Q: The target is the damage-inducible protein DinB from Bacilli.

Target sequence: MYRKVEDFIEEWNASSAGTLNVIKAITDDKLDQAIVEGHNSLGWLAWHLVGAAGLFGGFTGMKIEVPAHTEPVPTNVEDIVKAYEKVMDSFQTETAKLTDESLTEKVPAFGTEIVRGKLLRTLIDHQTHHRGQMTVLLRQAGLAVPGVMGPTKEMA

Starting binder sequence: SEEEKKRIIKELEDKLKEIKDYFDENPDDSFEARYDKGDKLIEAFLNYKDLGNLSHDEVNKALRKALQ

Co-folded model of the target and the binder:
């Protein structure tokens, strides 16, 4: 769990920048790329990460600007990029509501009470997990895979 | 309206119970199964919270009820 707001901010800034780069690497014609038929596509995963960041942000007391999730996955990547950028902008302003002391408080989430700093850690883990799935799909689609945690072939 | 909100809460409760029943009937404790369950819950929350303009507490009450 996070016990210092500044640690979360540093990790979120690095994590979200990496996720944005992965989303930007998608082309419109590859939004439907999935491992096999019936599995989550690049477009679904990217859109899911936009909505999930808003949900975890909301559970932790931040007002994150996200599009209505009742809309279908966008058919063009630029709309997903813009939505994720709005999420990042909201986090930049809304983290001022967090204090180190508040990170040890329990909040209502997922039908129980969960420590705020644990929810923020879970947000990072969830983003990282699905971003990893997206990098595999990018390779399957023949798209460039940007560096998110270290050098990739494309960065050399 | 409050009547529409109550209807949407009921739909959310039914959806969450379907998700719970599915995972109870298909036990799989793998890492991917845990993420799949979490993602299904997240998507239900996102969809119905927006449809009903539900508060954080209203969504959590629905989940507690469905998980009993």
């Amino acid at each position: 769990m996070y016990r210092k707001v500044e640690d979360f901010i540093e990790e979120w800034n690095a994590s979200s920048a990496g996720t944005l780069n992965v989303i930007k690497a998608i082309t419109d014609d590859k939004l439907d790329q999935a491992i096999v038929e019936g599995h989550n596509s690049l477009g679904w995963l990217a859109w899911h990460l936009v909505g999930a960041a808003g949900l975890f942000g909301g559970f932790t007391g931040m007002k994150i600007e996200v599009p209505a999730h009742t809309e279908p996955v966008p058919t063009n990547v630029e709309d997903i990029v813009k939505a994720y950028e709005k999420v990042m902008d909201s986090f930049q302003t809304e983290t001022a509501k967090l204090t180190d002391e508040s990170l040890t408080e329990k909040v209502p989430a997922f039908g129980t009470e969960i420590v705020r700093g644990k929810l923020l850690r879970t947000l990072i883990d969830h983003q990282t997990h699905h971003r990893g799935q997206m990098t595999v799909l990018l390779r399957q689609a023949g798209l460039a895979v940007p560096g998110v945690m270290g050098p990739t072939k494309e960065m050399a | 309206s409050e009547e529409e909100k109550k209807r949407i809460i009921k739909e959310l409760e039914d959806k969450l119970k379907e998700i719970k029943d599915y995972f109870d009937e298909n036990p799989d404790d793998s890492f991917e199964a845990r993420y799949d369950k979490g993602d299904k819950l997240i998507e239900a929350f996102l969809n119905y919270k927006d449809l009903g303009n539900l508060s954080h507490d209203e969504v959590n009450k629905a989940l507690r009820k469905a998980l009993q």

A: Every structure discussed here, and every gain or loss in binding, is a computational estimate rather than a measurement.

Q: I wonder if you could help me understand the effect of p.Asp39His on how well the binder recognises the target.

A: Predicted recognition suffers badly. Asp39, in the binder's second helix, hydrogen-bonds to the target's His48, His126 and His130. Histidine is bulkier and lacks the negative charge, so it probably cannot replace a carboxylate among those rings. The variant has no reliable bound position, and the starting design remains the incumbent, the best so far.

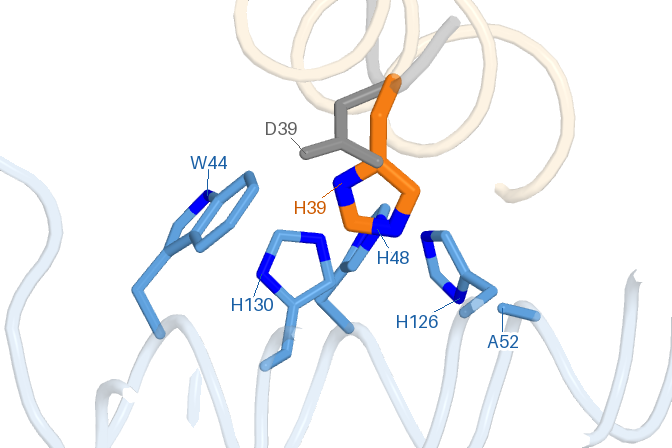
The p.Asp39His variant is overlaid on the earlier pose, with the old side chain gray, the new one orange, and target residues including His48, His126 and His130 blue. Only one of the repeated predictions is pictured each time, with dashes for its possible hydrogen bonds; the discussion ignores those that don't recur across predictions.

Q: Is p.Asp39Ser + p.Phe45Gly a neutral change as far as binding goes?

A: No, it's predicted to be detrimental, and its placement is uncertain. Serine is probably too short to reproduce the hydrogen bonds of binder Asp39. Glycine removes a ring that rests against target Leu55, Phe59 and Phe110, and may also loosen the helix. Either mutation could be responsible.

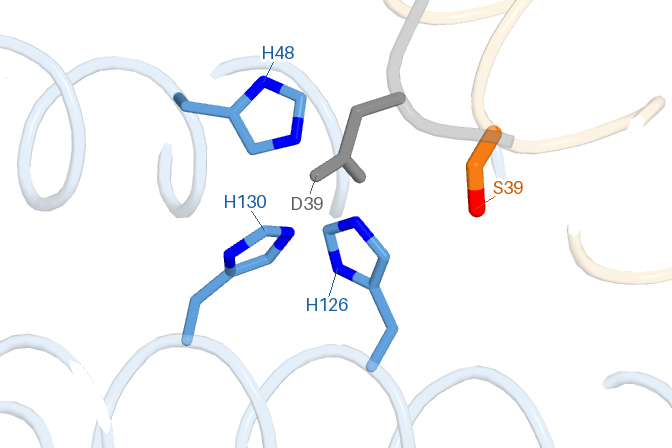
The p.Asp39Ser mutation is shown beside target His48, His126 and His130.

Q: Would p.Leu46His tighten or loosen the grip on the target?

A: Loosen it greatly, by prediction. Leu46, in the binder's second helix, lies against target Gly51, Leu55 and His69. A polar ring may suit that largely nonpolar patch poorly, though there is no dependable model of its contacts.

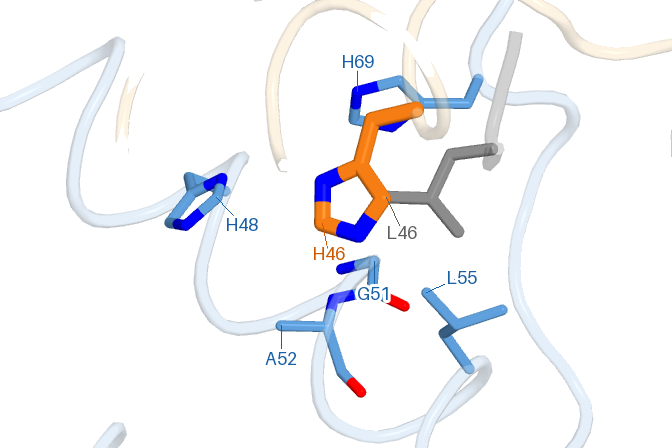
The p.Leu46His variant is overlaid on the earlier pose near target Gly51, Leu55 and His69.

Q: Is the p.Tyr35Ala + p.Asp39His + p.Arg64Glu variant a stronger binder?

A: No, it's predicted to be much weaker, with no clear binding mode. In the incumbent, Tyr35 touches target His126 and His129, while Arg64 touches target Gly111. Histidine at binder position 39 is very damaging alone, so this says little about the other mutations.

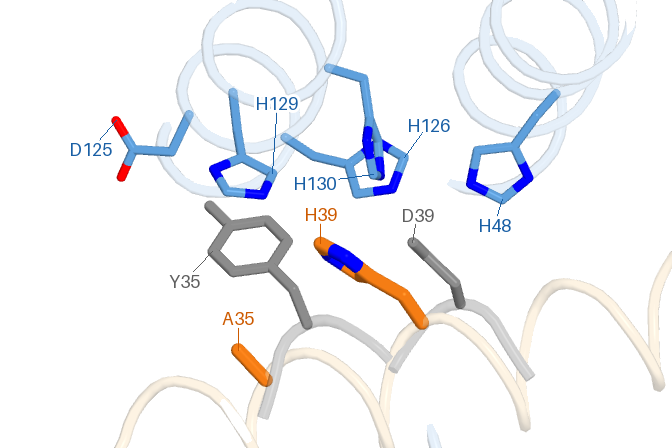
The p.Tyr35Ala + p.Asp39His mutations are overlaid on the earlier pose near target His48, His126, His129 and His130.

Q: Is binding impaired by p.Ile42Gln + p.Arg64Asn?

A: Yes, predicted binding is severely impaired, and no convincing complex emerges. Binder Ile42 sits at the heart of the interface, among target His48, Ala52, Leu55, Phe56, Phe110 and His126. Burying a polar amide there is the likely problem, but the mutation at 64 may contribute.

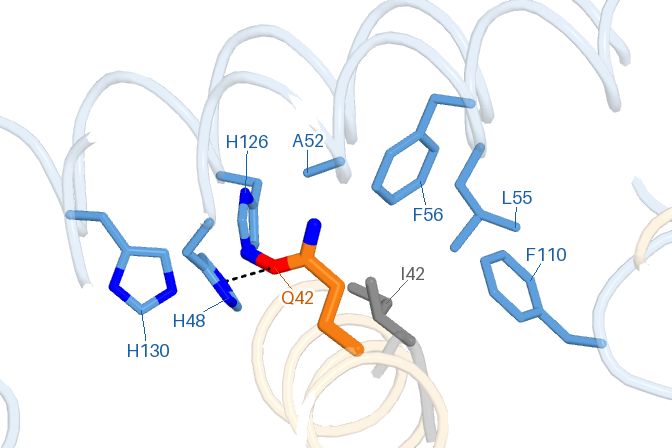
The p.Ile42Gln mutation is shown among target Ala52, Leu55, Phe56 and Phe110.

Q: What does p.Leu63Phe + p.Arg64Lys do to recognition of the target?

A: Predicted recognition improves greatly, making this the incumbent. Both positions lie in the binder's third helix, facing a target loop. Leu63 touches that loop's Phe110 and Gly111, whereas the new phenylalanine touches only Phe110, perhaps with favorable packing between the rings. Lysine keeps arginine's contact with target Gly111. Binder Asn60 loses a hydrogen bond to the backbone of target Pro108, so the contacts alone don't explain the gain.

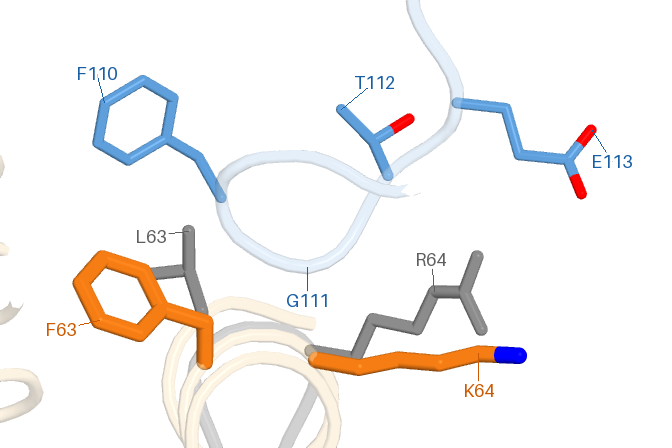
The p.Leu63Phe + p.Arg64Lys mutations are shown beside target Phe110 and Gly111.

Q: Is p.His56Tyr neutral for binding?

A: No, it's predicted to be beneficial, and it joins the incumbent. His56, in the binder's third helix, meets target Gly58 and Phe59. Tyrosine keeps those contacts and also reaches target Leu55, so the larger ring probably covers this hydrophobic surface more fully.

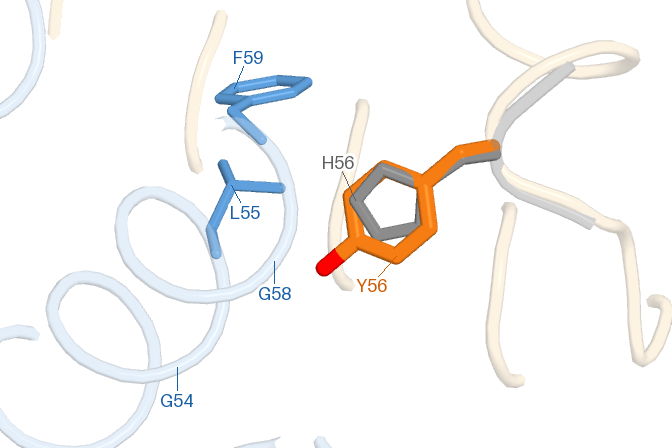
The p.His56Tyr mutation is shown with target Gly54, Leu55, Gly58 and Phe59.

Q: Would p.Asp39Glu + p.Leu46Phe + p.Phe63Gln tighten or loosen the grip?

A: It's expected to loosen it sharply, and the binder can't be placed with confidence. Glutamate keeps the charge but may be too long for the target's histidine cluster. Phenylalanine at 46 may crowd target Gly51 and Leu55, and glutamine at 63 gives up the ring against target Phe110. Their effects can't be separated.

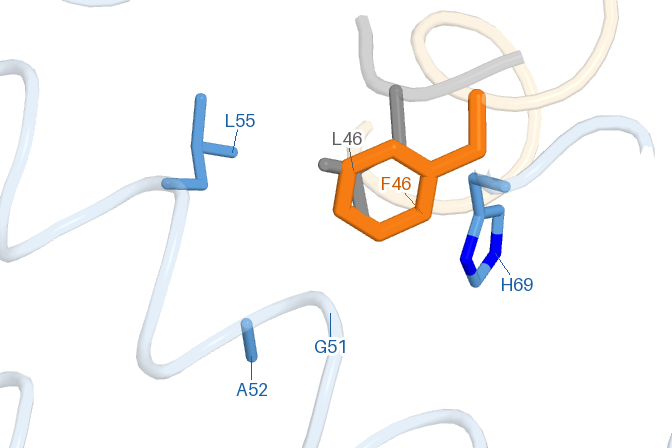
The p.Leu46Phe mutation is overlaid on the earlier pose near target Gly51, Ala52, Leu55 and His69.

Q: Is the p.Gly38Leu variant a stronger binder?

A: Yes, stronger by prediction, and it becomes the incumbent. Gly38, in the binder's second helix, makes no lasting contact, while leucine reaches target Phe110 and His126. It plausibly fills a gap between those rings, and leucine also favors a helix more than glycine does.

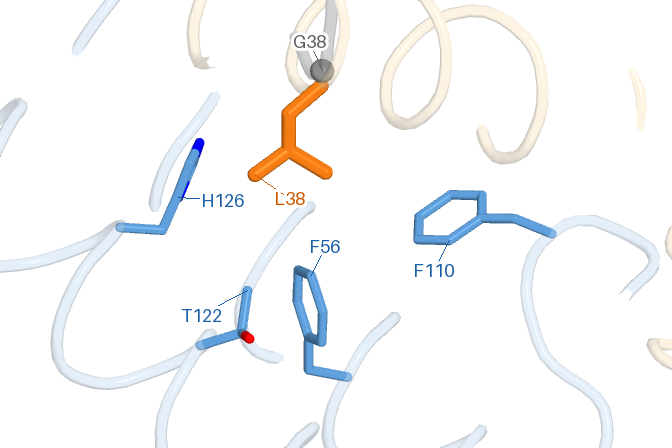
The p.Gly38Leu mutation is shown with target Phe56, Phe110, Thr122 and His126.

Q: Is binding impaired by p.Phe63Leu?

A: Yes, computed binding is heavily impaired. Restoring leucine keeps the contact with target Phe110 and regains Gly111, so touching more residues isn't necessarily better. Because binder Lys64 stays, this isolates the value of the binder's Phe63, which probably lies in its aromatic packing.

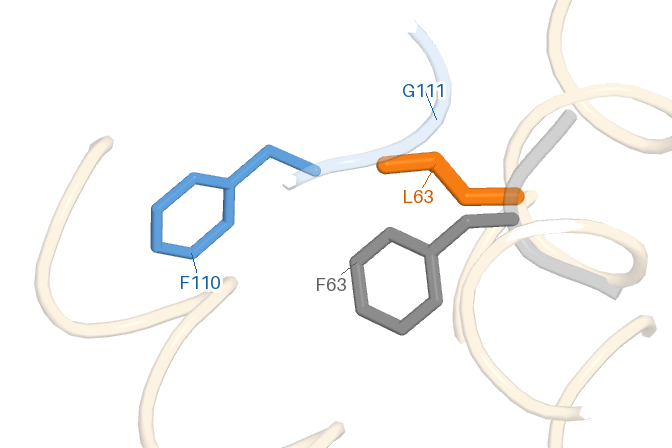
The p.Phe63Leu mutation is shown beside target Phe110 and Gly111.

Q: Could you help me understand how p.Phe45Ser + p.Phe63Leu affects recognition?

A: Predicted recognition suffers greatly, with no trustworthy bound arrangement. The binder loses the Phe45 ring from target Leu55, Phe59 and Phe110, along with the Phe63 ring from that same Phe110. Leucine at 63 is already very costly alone, so serine can't simply be blamed.

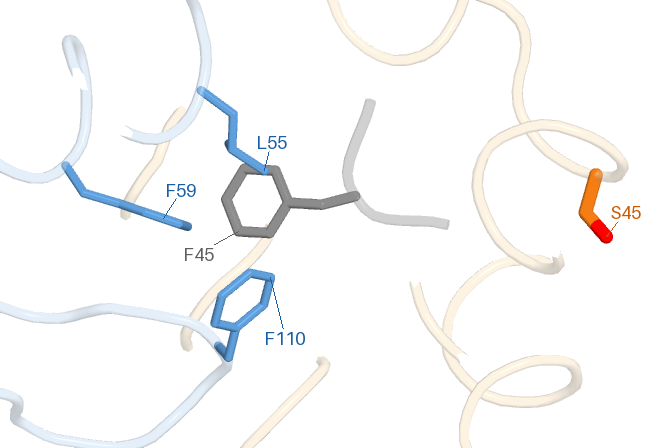
The p.Phe45Ser mutation is overlaid on the earlier pose near target Leu55, Phe59 and Phe110.

Q: Is p.Tyr56Ile + p.Asn60His + p.Lys64Leu a neutral change?

A: No, it's predicted to be highly detrimental. The incumbent's Tyr56 covers target Leu55, Gly58 and Phe59 and hydrogen-bonds to the Gly54 backbone, while isoleucine makes no stable contact. Binder Asn60 bonds to the backbone of target Phe110 and Gly111, and histidine keeps only the Gly111 bond. Leucine at 64 still touches Gly111, so the losses at 56 and 60 seem the likelier causes.

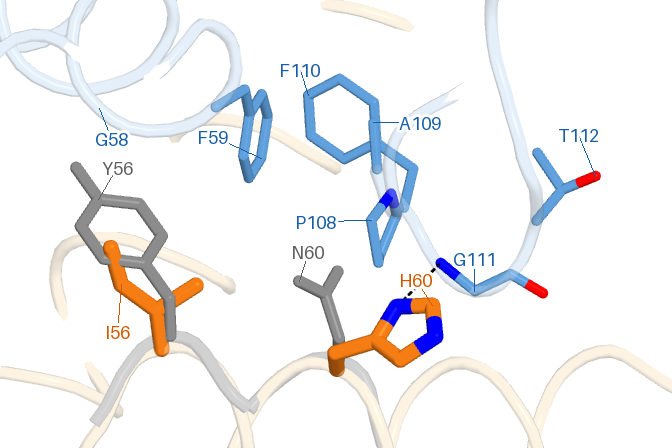
The p.Tyr56Ile + p.Asn60His mutations are shown with target Gly58, Phe59, Pro108, Phe110 and Gly111.

Q: Would p.Leu41Asp + p.Glu43Leu tighten or loosen the grip?

A: Loosen it considerably, in the predictions, leaving the binder's position unresolved. Binder Leu41 touches target Phe110, an unfavorable neighbor for a charge. Binder Glu43 lies against target Trp44 and hydrogen-bonds to His48 and His69, bonds a leucine side chain cannot make. Both mismatches may matter.

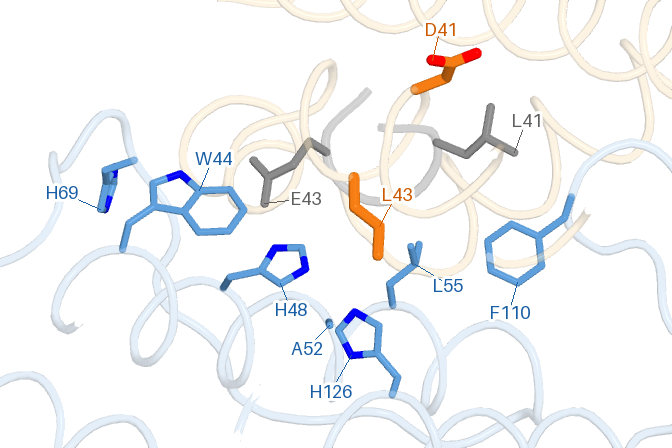
The p.Leu41Asp + p.Glu43Leu mutations are shown with target Trp44, His48, His69 and Phe110.

Q: Is the p.Phe31Glu + p.Phe45Ser + p.Asn47Tyr variant a stronger binder?

A: Yes, it's modelled as stronger and becomes the incumbent. Binder Phe31 has no persistent contact by this stage, and glutamate only grazes target His129. Serine at 45 keeps target Leu55 but gives up Phe59 and Phe110. Binder Asn47 merely brushes target His69 and Thr70, whereas tyrosine settles against Thr70.

Elsewhere, binder Leu51 gains target Thr70, binder Phe63 gains target Gly111, and binder Asn60 recovers its bond to the target's Pro108 backbone, while binder Leu41 leaves target Phe110. Better contact with the target's loops may outweigh the losses, but no single mutation can take the credit.

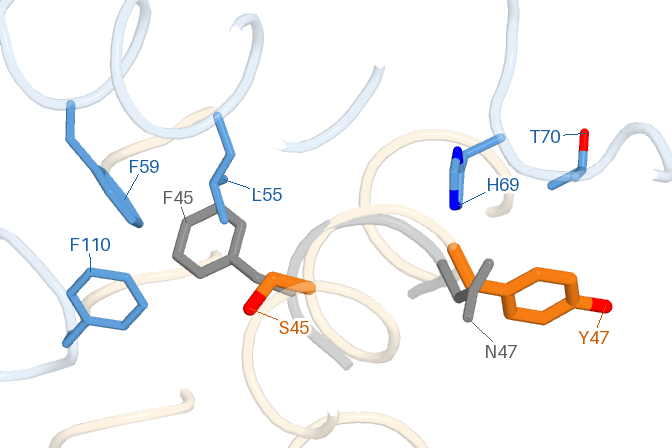
The p.Phe45Ser + p.Asn47Tyr mutations are shown with target Leu55, Phe59, His69, Thr70 and Phe110.

Q: Is binding impaired by p.Asp39Tyr?

A: Yes, predicted binding is drastically impaired, with no reliable fit. Tyrosine is probably too large for the space where binder Asp39 bonds to target His48, His126 and His130, and its hydroxyl is a poor substitute for a carboxylate.

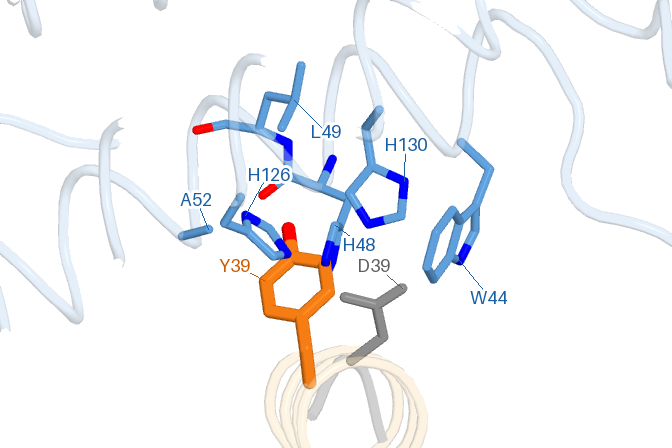
The p.Asp39Tyr variant is overlaid on the earlier pose near target Trp44, His48, His126 and His130.

Q: I wonder how p.Glu43Phe affects recognition.

A: Predicted recognition suffers severely, and the new contacts can't be established. A ring might seem to suit target Trp44, but it sacrifices the hydrogen bonds from binder Glu43 to target His48 and His69. Together with the earlier variant carrying leucine here, this suggests that the site needs a polar partner.

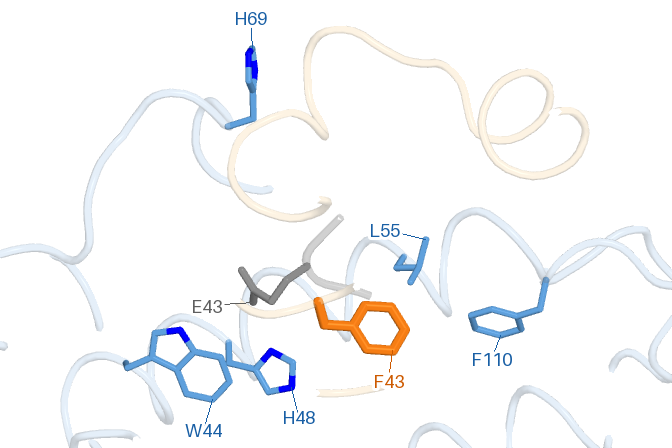
The p.Glu43Phe mutation is shown with target Trp44, His48 and His69.

Q: Is p.Asp39Leu neutral as far as binding goes?

A: No, it's computed to be very detrimental, with no well-defined complex. Leucine branches like aspartate, but its side chain cannot hydrogen-bond to the target's histidines. Every variant replacing binder Asp39 fares worse, suggesting that both its short reach and its carboxylate matter.

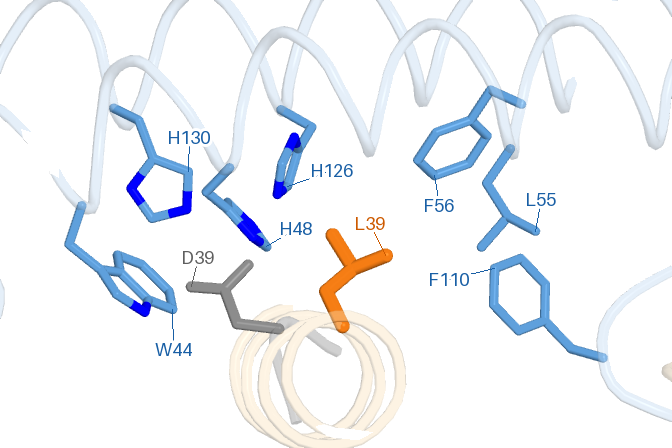
The p.Asp39Leu variant is overlaid on the earlier pose near target His48, His126 and His130.

Q: Which design comes out best overall?

A: The one carrying p.Phe31Glu + p.Gly38Leu + p.Phe45Ser + p.Asn47Tyr + p.His56Tyr + p.Leu63Phe + p.Arg64Lys. It's predicted to bind far better than the start, with a confidently modelled interface.

Its sequence is: SEEEKKRIIKELEDKLKEIKDYFDENPDDSEEARYDKLDKLIEASLYYKDLGNLSYDEVNKAFKKALQ

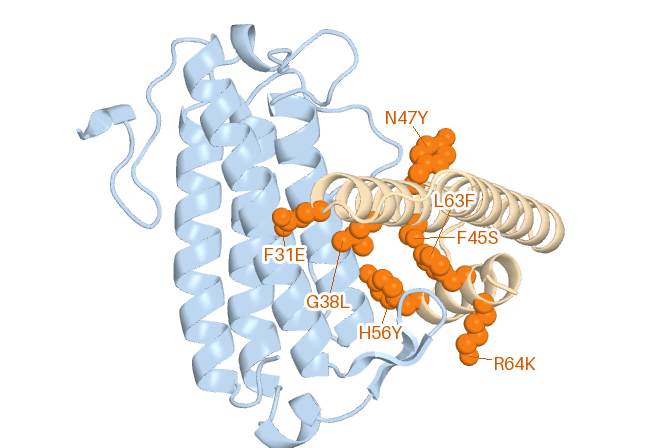
The whole final complex shows the target in pale blue and the binder in pale orange, with side chains that differ from the start as orange spheres.

Q: What does this target want from a binder?

A: On the binder's second helix, the predictions favor a short carboxylate, Asp39, for target His48, His126 and His130, and Glu43 for target His48 and His69. Around these they favor aliphatic side chains: binder Ile42 and Leu46 over the target's Leu55 patch, and binder Leu38 against target Phe110 and His126. Position 45 can be small, at least alongside binder Glu31 and Tyr47.

On the third helix, they favor Tyr56 against target Leu55, Gly58 and Phe59, and Phe63 against target Phe110, with binder Asn60 bonding to that loop's backbone. They argue against replacing either carboxylate, putting polar groups at 46 or probably 42, and trading the ring at 63, or probably 56, for an aliphatic side chain.